# Substitutions in a minibinder against CheW

The target is CheW from Gammaproteobacteria, a chemotaxis protein that couples chemoreceptors to the kinase CheA. The binding site spans hydrophobic strand residues, neighbouring loops and part of the C-terminal region.

Target sequence: MRTNGIVYRINNTLCATVTSEVSEVIQNAKAQSVPLTRPWLSGVIHVRGSIIPVTDFEAFINEQKGSAPEQVAPVPNDRSSNAIIIFNQDNWAYGIKISHILGLQNFEIDEIPDDVVLPNNLSDLREIVTGTATIYGEKAYLLSLPKLTNIRAFMQPHHF

Starting binder, 85 residues: MTKEQENLLRFSRFLELVQKQIDKHDDEKPTEEAEKLKEITEKEAKKNGLMFNMNIFDGRYKTKEELKAILAVLQKVLDEGIAQQ

This is the structural model for those sequences.
Amino acid sequence: MRTNGIVYRINNTLCATVTSEVSEVIQNAKAQSVPLTRPWLSGVIHVRGSIIPVTDFEAFINEQKGSAPEQVAPVPNDRSSNAIIIFNQDNWAYGIKISHILGLQNFEIDEIPDDVVLPNNLSDLREIVTGTATIYGEKAYLLSLPKLTNIRAFMQPHHF
Amino acid sequence: MTKEQENLLRFSRFLELVQKQIDKHDDEKPTEEAEKLKEITEKEAKKNGLMFNMNIFDGRYKTKEELKAILAVLQKVLDEGIAQQ
């Protein structure tokens, strides 16, 4: 089955999200930092009357791994497009900050085998991986962003 | 009133309730105070279909001043949203 998706990288893992799950993509927006929240919460933004939490997706994933949470190497500037992908779930809006958006692509979705070994970046996110695809000759993982709301850590951005 | 204006009004009412609770906050009872704020957040989300389905105020060890700092950021974003109307 072929579909259109937004293609991006998370810690150099190629990912895509089908466009039917994306409400909006906002470029060059800066979230207002909220004190005493986890480092992966970039903050909040206002979008059309809603005040929306914004998650730095790479930082969120790195914290779940328990590895060095702040080692963000300077990204190569040929891919320095920062954007916030907005999705809706149960009438709530959520923002996902992605620093490496590659753009829209059309690709064929492959089913994910039960025994697939996920990249280390995605090992804690198995719940949201819905398939794979080959994009520019590289294996990409389809992520259903609305399924993030089923992950308890994603829904608890407070600092203890 | 537009849908956007209705959303901003509901968020404004939520922040007023949070402000009133923070004004009474007792730093010597952090767990009890955290539960009070959690109740307000959950009640308003359920009642109005609003706001953060994430628990920003659910911080067991926050002082009154720290809670005021969080509230100030949310108020700033609200004020900017109102000004865009």

Initially, the binder's first helix lies against target Arg48, Gly49 and Ile51, and its second meets target Trp92. The following loop covers target Val44, Pro53 and Trp92, while the third helix reaches target Gln32, Pro35 and Leu36.

All structures and outcomes here are computed predictions, unverified by measurement. Each step modifies the best design so far, called the incumbent, and every substitution is in the binder.

## Step 1

Suppose Asn7Phe/Ile56His is introduced. What happens to binding?

Prediction: Binding decreases sharply, so the starting design stays. Binder Asn7 rests on target Gly49, while loop residue Ile56 grazes target Val34, Leu41 and Pro157. The variant cannot be placed reliably, leaving its contacts unknown. Phenylalanine may crowd the first site, or polar histidine may suit the second poorly.

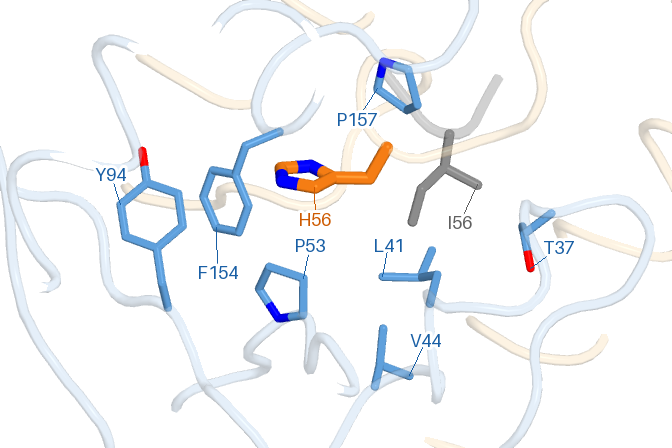
Ile56His near target Leu41, Pro53 and Pro157, with the old side chain gray, the new one orange and target residues blue. Here and below, any dashes link polar atoms that lie close in one sampled model; the text counts only contacts that most of the models share.

## Step 2

Does Lys62Arg/Lys76Pro make the binder bind better?

Prediction: No, it binds far worse and is discarded. Binder Arg62 keeps lysine's contact with target Leu36 and adds a hydrogen bond to its backbone. Binder Pro76, however, loses the hydrogen bond to target Gln32, and binder Leu74 and Val77 leave target Val44. Proline lacks a backbone amide hydrogen and plausibly distorts the third helix.

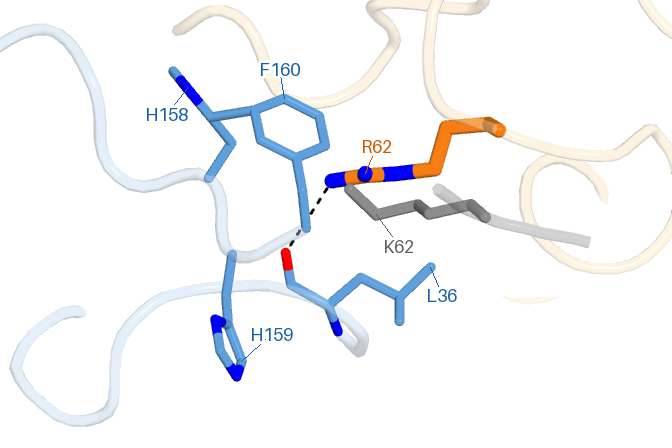
Lys62Arg with target Leu36, His158, His159 and Phe160.

## Step 3

What is the expected affinity change for Phe11Trp/Ala72Ser?

Prediction: An increase, making this the incumbent. The larger ring of binder Trp11 keeps target Ile51 and also reaches Ser50, while binder Asn7 gains a hydrogen bond to the backbone of target Arg48. Binder position 72 has no lasting contact either way. The ring's reach may help, but its effect is not isolated.

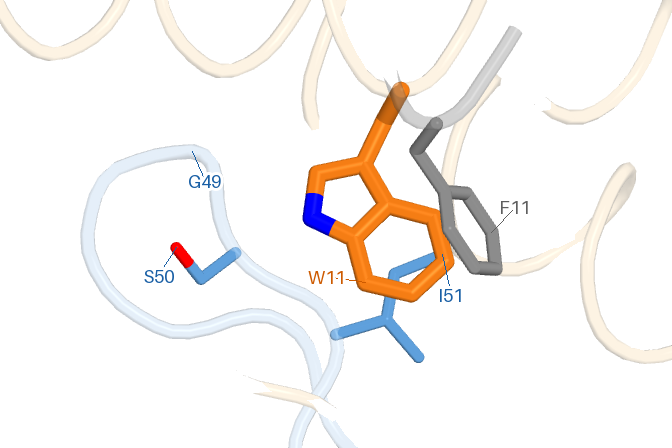
Phe11Trp beside target Gly49, Ser50 and Ile51.

## Step 4

What happens to binding with Glu4Arg/Glu66Lys?

Prediction: Binding decreases, and the incumbent stays. Binder positions 4 and 66 still touch target Arg48 and Leu36, respectively, so the contacts offer no explanation. Both substitutions reverse a negative charge, and repulsion between binder Arg4 and target Arg48 is one possible cost.

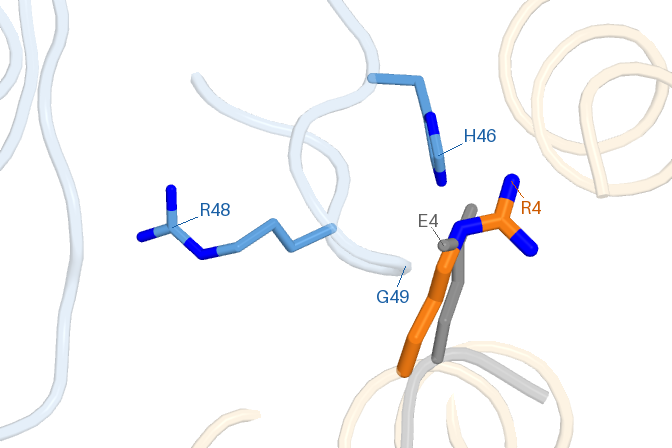
Glu4Arg near target His46, Arg48 and Gly49.

## Step 5

Does Leu50Tyr/Glu66Gln improve binding?

Prediction: No, binding stays about the same, and neither is kept. Binder Leu50 only brushes target Trp92, and tyrosine adds equally faint contact with target Ser50 and Asn91. Binder Gln66, similar in shape to glutamate, still lies against target Leu36.

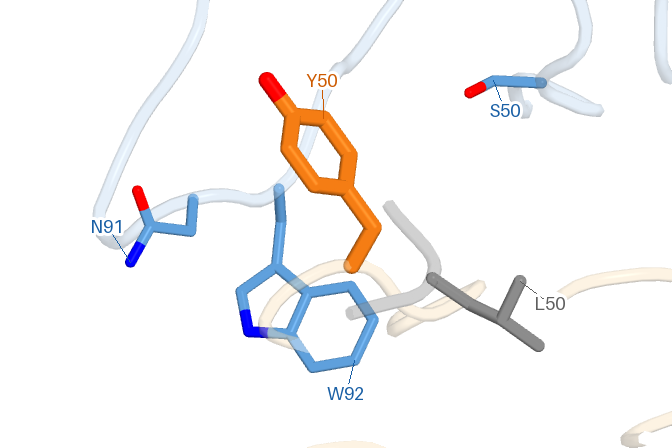
Leu50Tyr with target Ser50, Asn91 and Trp92.

## Step 6

What affinity change is expected for Leu74Phe/Leu78Met?

Prediction: None to speak of, so the incumbent stands. Binder Phe74 adds target Val34 to leucine's contacts with Val44 and Ile51, and binder Met78 sits more firmly on target Ile51. Meanwhile, binder Val73 leaves target Pro35 and binder Val77 leaves target Val44. The gains and losses may cancel.

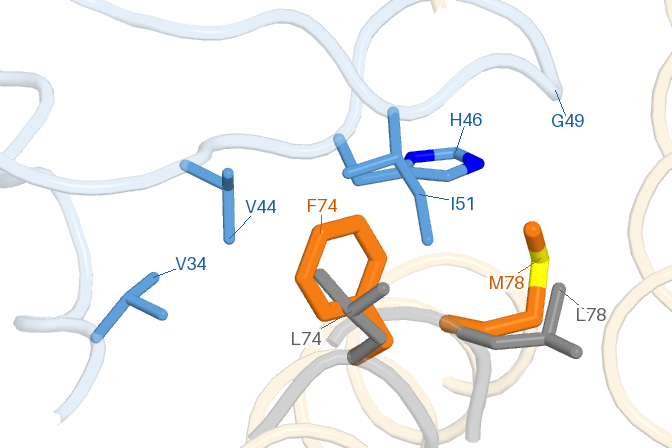
Leu74Phe/Leu78Met near target Val34, Val44 and Ile51.

## Step 7

If Asn55Thr/Asp58Leu is introduced, what happens to binding?

Prediction: Binding increases, and both are carried forward. Direct contacts do not explain this: both new loop residues merely skim target His158, which binder Asp58 touched more fully. Elsewhere, binder Trp11 gains a hydrogen bond to the backbone of target Gly49, and binder Met51 and Phe52 reach target Asn88 and Ile51, respectively. The loop may settle better as a whole.

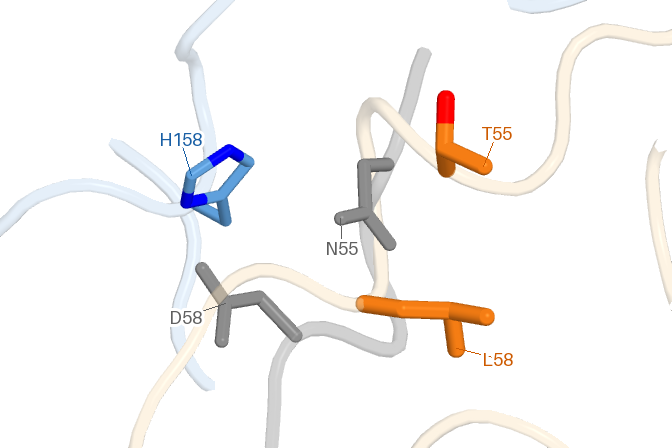
Asn55Thr/Asp58Leu beside target His158.

## Step 8

Does Glu42Gln/Glu66Gln strengthen binding?

Prediction: No, it is essentially unchanged, and the incumbent remains. Binder position 42 still grazes target Trp92, and position 66 still rests on target Leu36. Neither partner is charged, which may be why neutral amides serve as well as the acids.

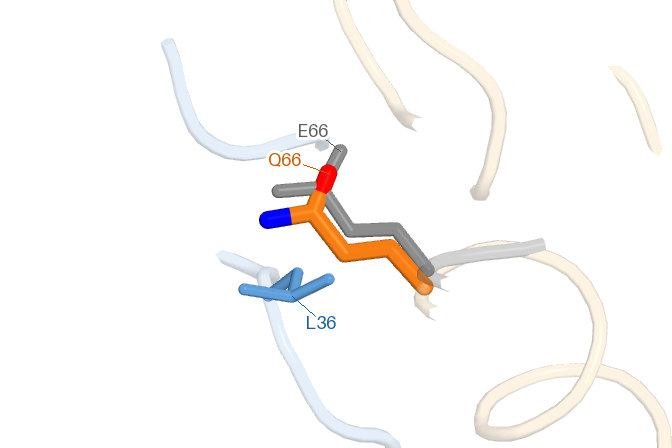
Glu66Gln beside target Leu36.

## Step 9

How is affinity expected to change with Met51Tyr/Leu78Ile?

Prediction: A large decrease, so the pair is dropped. Binder Met51 fits against target Asn88, Asn91 and Trp92 and forms a backbone-to-backbone hydrogen bond with target Ala93. Tyrosine loses that bond and the Asn88 contact, suggesting that a rigid ring cannot follow methionine's flexible path. Binder Ile78 meets target Ile51 more closely than leucine does, without rescuing the variant.

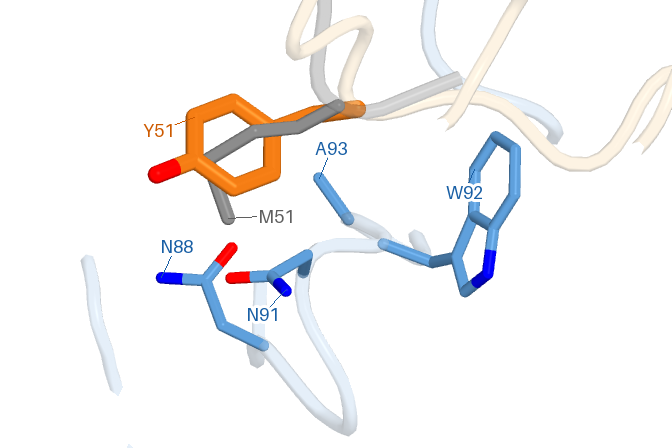
Met51Tyr with target Asn88, Asn91, Trp92 and Ala93.

## Step 10

What happens to binding after Trp11Arg/Glu42Asp?

Prediction: Binding falls steeply, and the incumbent holds. Binder Arg11 keeps the hydrogen bond to target Gly49 and adds one to Ser50, but gives up target Ile51. The shorter binder Asp42 loses a faint contact with target Trp92, and binder Met51 loses its bond to target Ala93. Polar contact seems a poor replacement for covering Ile51.

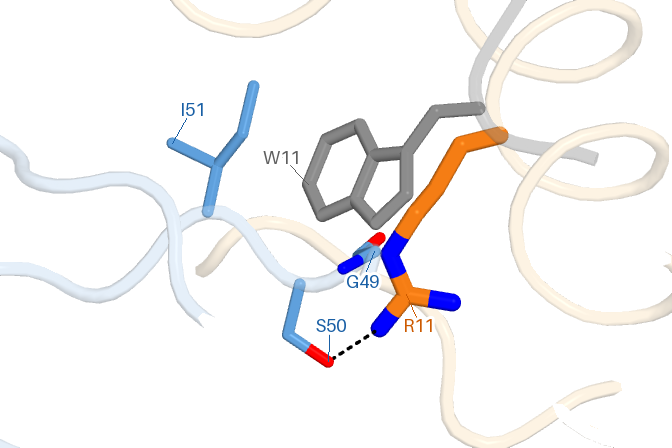
Trp11Arg near target Gly49, Ser50 and Ile51.

## Step 11

Does Met51Leu/Leu58Phe give tighter binding?

Prediction: No, it binds worse, and neither is retained. Binder Leu51 keeps only target Asn91, losing Asn88, Trp92 and the Ala93 hydrogen bond. Binder Phe58 loses leucine's light touch on target His158. Branched leucine, like tyrosine, appears to fit position 51 less well than unbranched methionine.

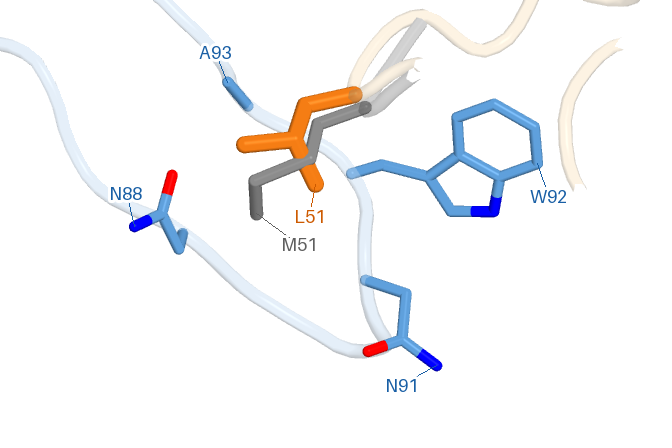
Met51Leu with target Asn88, Asn91, Trp92 and Ala93.

## Step 12

What is the expected affinity change for Trp11Phe/Ala69Glu?

Prediction: An increase, giving a new incumbent. The restored binder Phe11 keeps target Ile51 but loses Ser50 and the Gly49 hydrogen bond. Binder Glu69 lies against target Pro35, which alanine scarcely reached. In the second helix, binder Ala34 and Lys38 gain target Phe160, and binder Glu42 settles on target Trp92. Neither substitution can be credited alone, and with step 3 this suggests that either aromatic ring suits position 11.

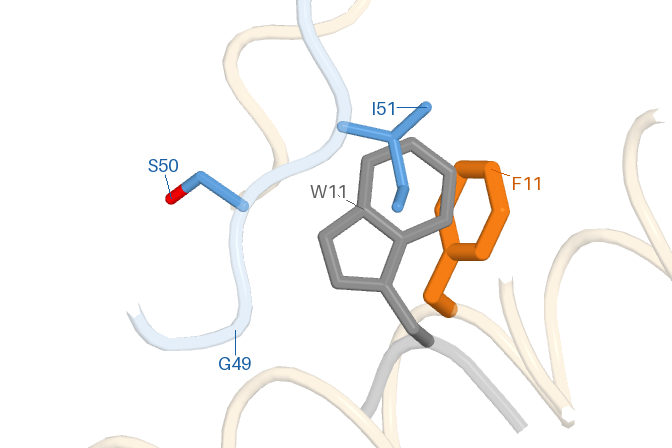
Trp11Phe beside target Gly49, Ser50 and Ile51.

## Step 13

Suppose Leu8Met/Gly59Pro is introduced. How does binding respond?

Prediction: Binding decreases, so the incumbent stays. Binder Met8 touches target Gly49 as leucine did. Binder Pro59 presses on target His158, where glycine skimmed His158 through Phe160, but binder Ala34, Lys38 and Thr55 all lose target Phe160. Proline may restrict the loop shape that accommodates this tail.

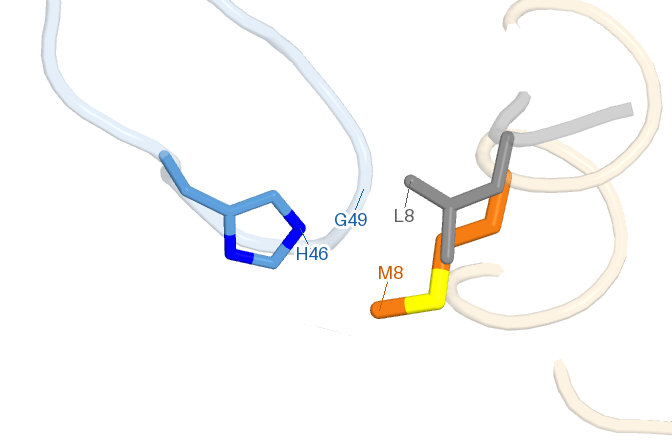
Leu8Met near target His46 and Gly49.

## Step 14

Does Gly59Met/Val77Phe make the binder bind better?

Prediction: No, it binds much worse and is set aside. Binder Phe77 keeps valine's partners and adds target Ile45 and His46, while binder Met59 has no stable contact. The binder shifts, reaching target Thr149 and Asn150, but its Ala34 and Lys38 lose target Phe160. Extra bulk, the loss of glycine or both may be responsible.

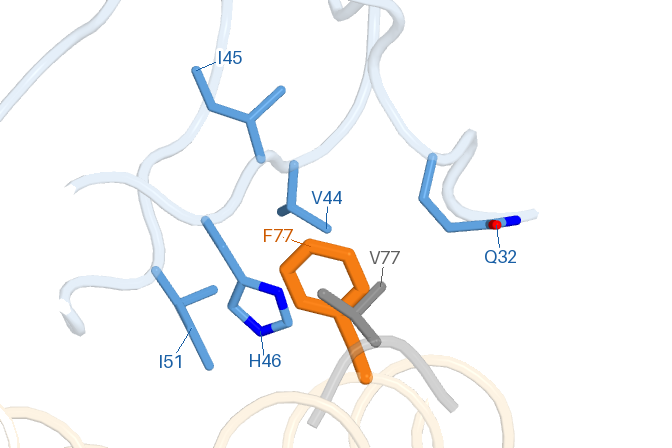
Val77Phe among target Gln32, Val44, Ile45, His46 and Ile51.

## Step 15

What affinity change is expected for Asn53Phe/Arg60Lys?

Prediction: Little or none, and the incumbent is kept. Binder Asn53 touches target Trp92, and phenylalanine adds target Val44, Ile51 and Pro53 as the binder repositions. Binder Lys60 loses arginine's backbone hydrogen bond with target His159 and only brushes Phe160. New hydrophobic contact apparently offsets reduced contact with the tail.

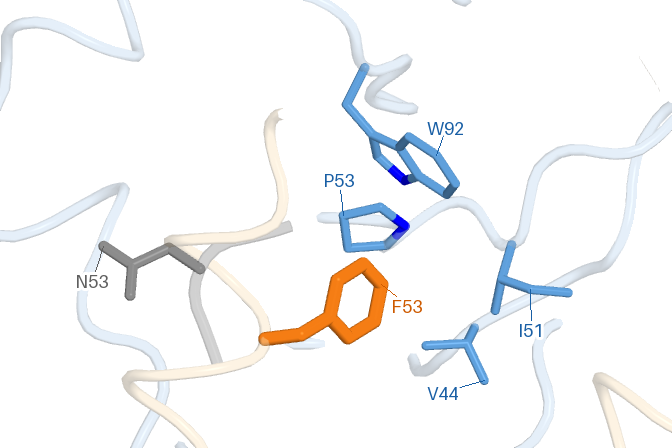
Asn53Phe with target Val44, Ile51, Pro53 and Trp92, the old binder overlaid on the new pose.

## Step 16

What happens to binding with Lys29Glu/Asn53Phe?

Prediction: Binding stays put, as does the incumbent. Binder position 29 has no persistent contact before or after. Binder Phe53 again extends from target Trp92 to Val44, Ile51 and Pro53, and binder Ala34 and Lys38 again leave target Phe160 as the pose moves. The repetition points to Asn53Phe as the likely cause of the shift.

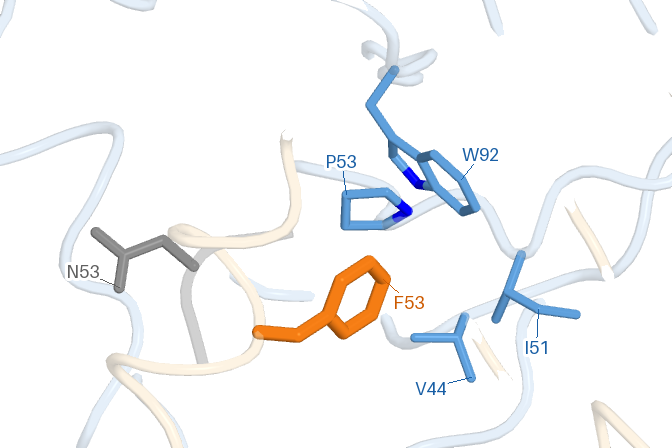
Asn53Phe near target Val44, Ile51, Pro53 and Trp92, with the old binder superimposed on the new pose.

## Step 17

Does Lys46Phe/Phe52Ile improve binding?

Prediction: No, it binds far worse and is not adopted. In the incumbent, binder Lys46 lies on target Trp92, and binder Phe52 covers target Ile51 and Pro53. No dependable pose emerges for the variant, so any explanation is tentative, but isoleucine may underfill the space that the ring occupied.

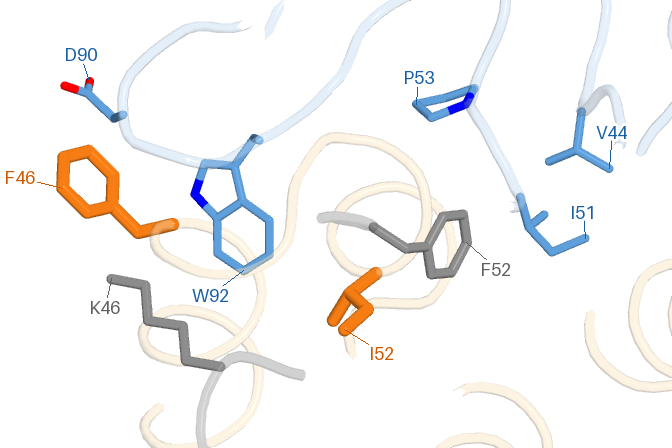
Lys46Phe/Phe52Ile overlaid on the earlier pose, with target Val44, Ile51, Pro53 and Trp92.

## Which design comes out best?

The step 12 design is best, with a confidently modelled interface and far better predicted binding than the start. It carries Asn55Thr/Asp58Leu/Ala69Glu/Ala72Ser, with position 11 back at phenylalanine.

Final binder: MTKEQENLLRFSRFLELVQKQIDKHDDEKPTEEAEKLKEITEKEAKKNGLMFNMTIFLGRYKTKEELKEILSVLQKVLDEGIAQQ

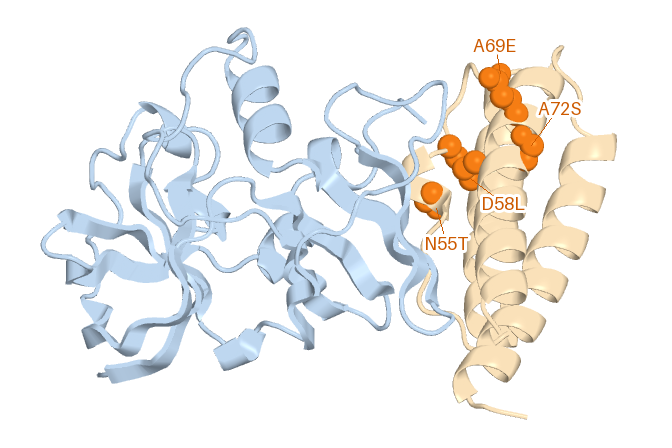
The final complex, with the target pale blue, the binder pale orange and side chains that differ from the start as orange spheres.

## What does this target want from a binder?

The predictions favor hydrophobic cover for target Val44, Ile51 and Pro53, supplied by an aromatic residue at binder position 11, loop residues Phe52, Ile56 and Phe57, and third-helix Leu74 and Val77. They also favor flexible methionine at binder position 51, beside target Trp92 and backbone-bonded to Ala93.

At the edges, the favored design sets binder Glu69 against target Pro35 and surrounds target Phe160 with binder Ala34, Lys38, Thr55, Leu58 and Arg60, keeping glycine at 59. Binder positions 42 and 66 appear to accept glutamate or glutamine.

Because substitutions come in pairs, individual warnings are inferences. The predictions disfavor proline in the third helix, arginine at binder position 11, positive charges at 4 and 66 together, and the tested replacements of binder Met51, Phe52, Ile56 and Gly59. Larger side chains bring no predicted gain where their new contacts displace hydrophobic packing elsewhere.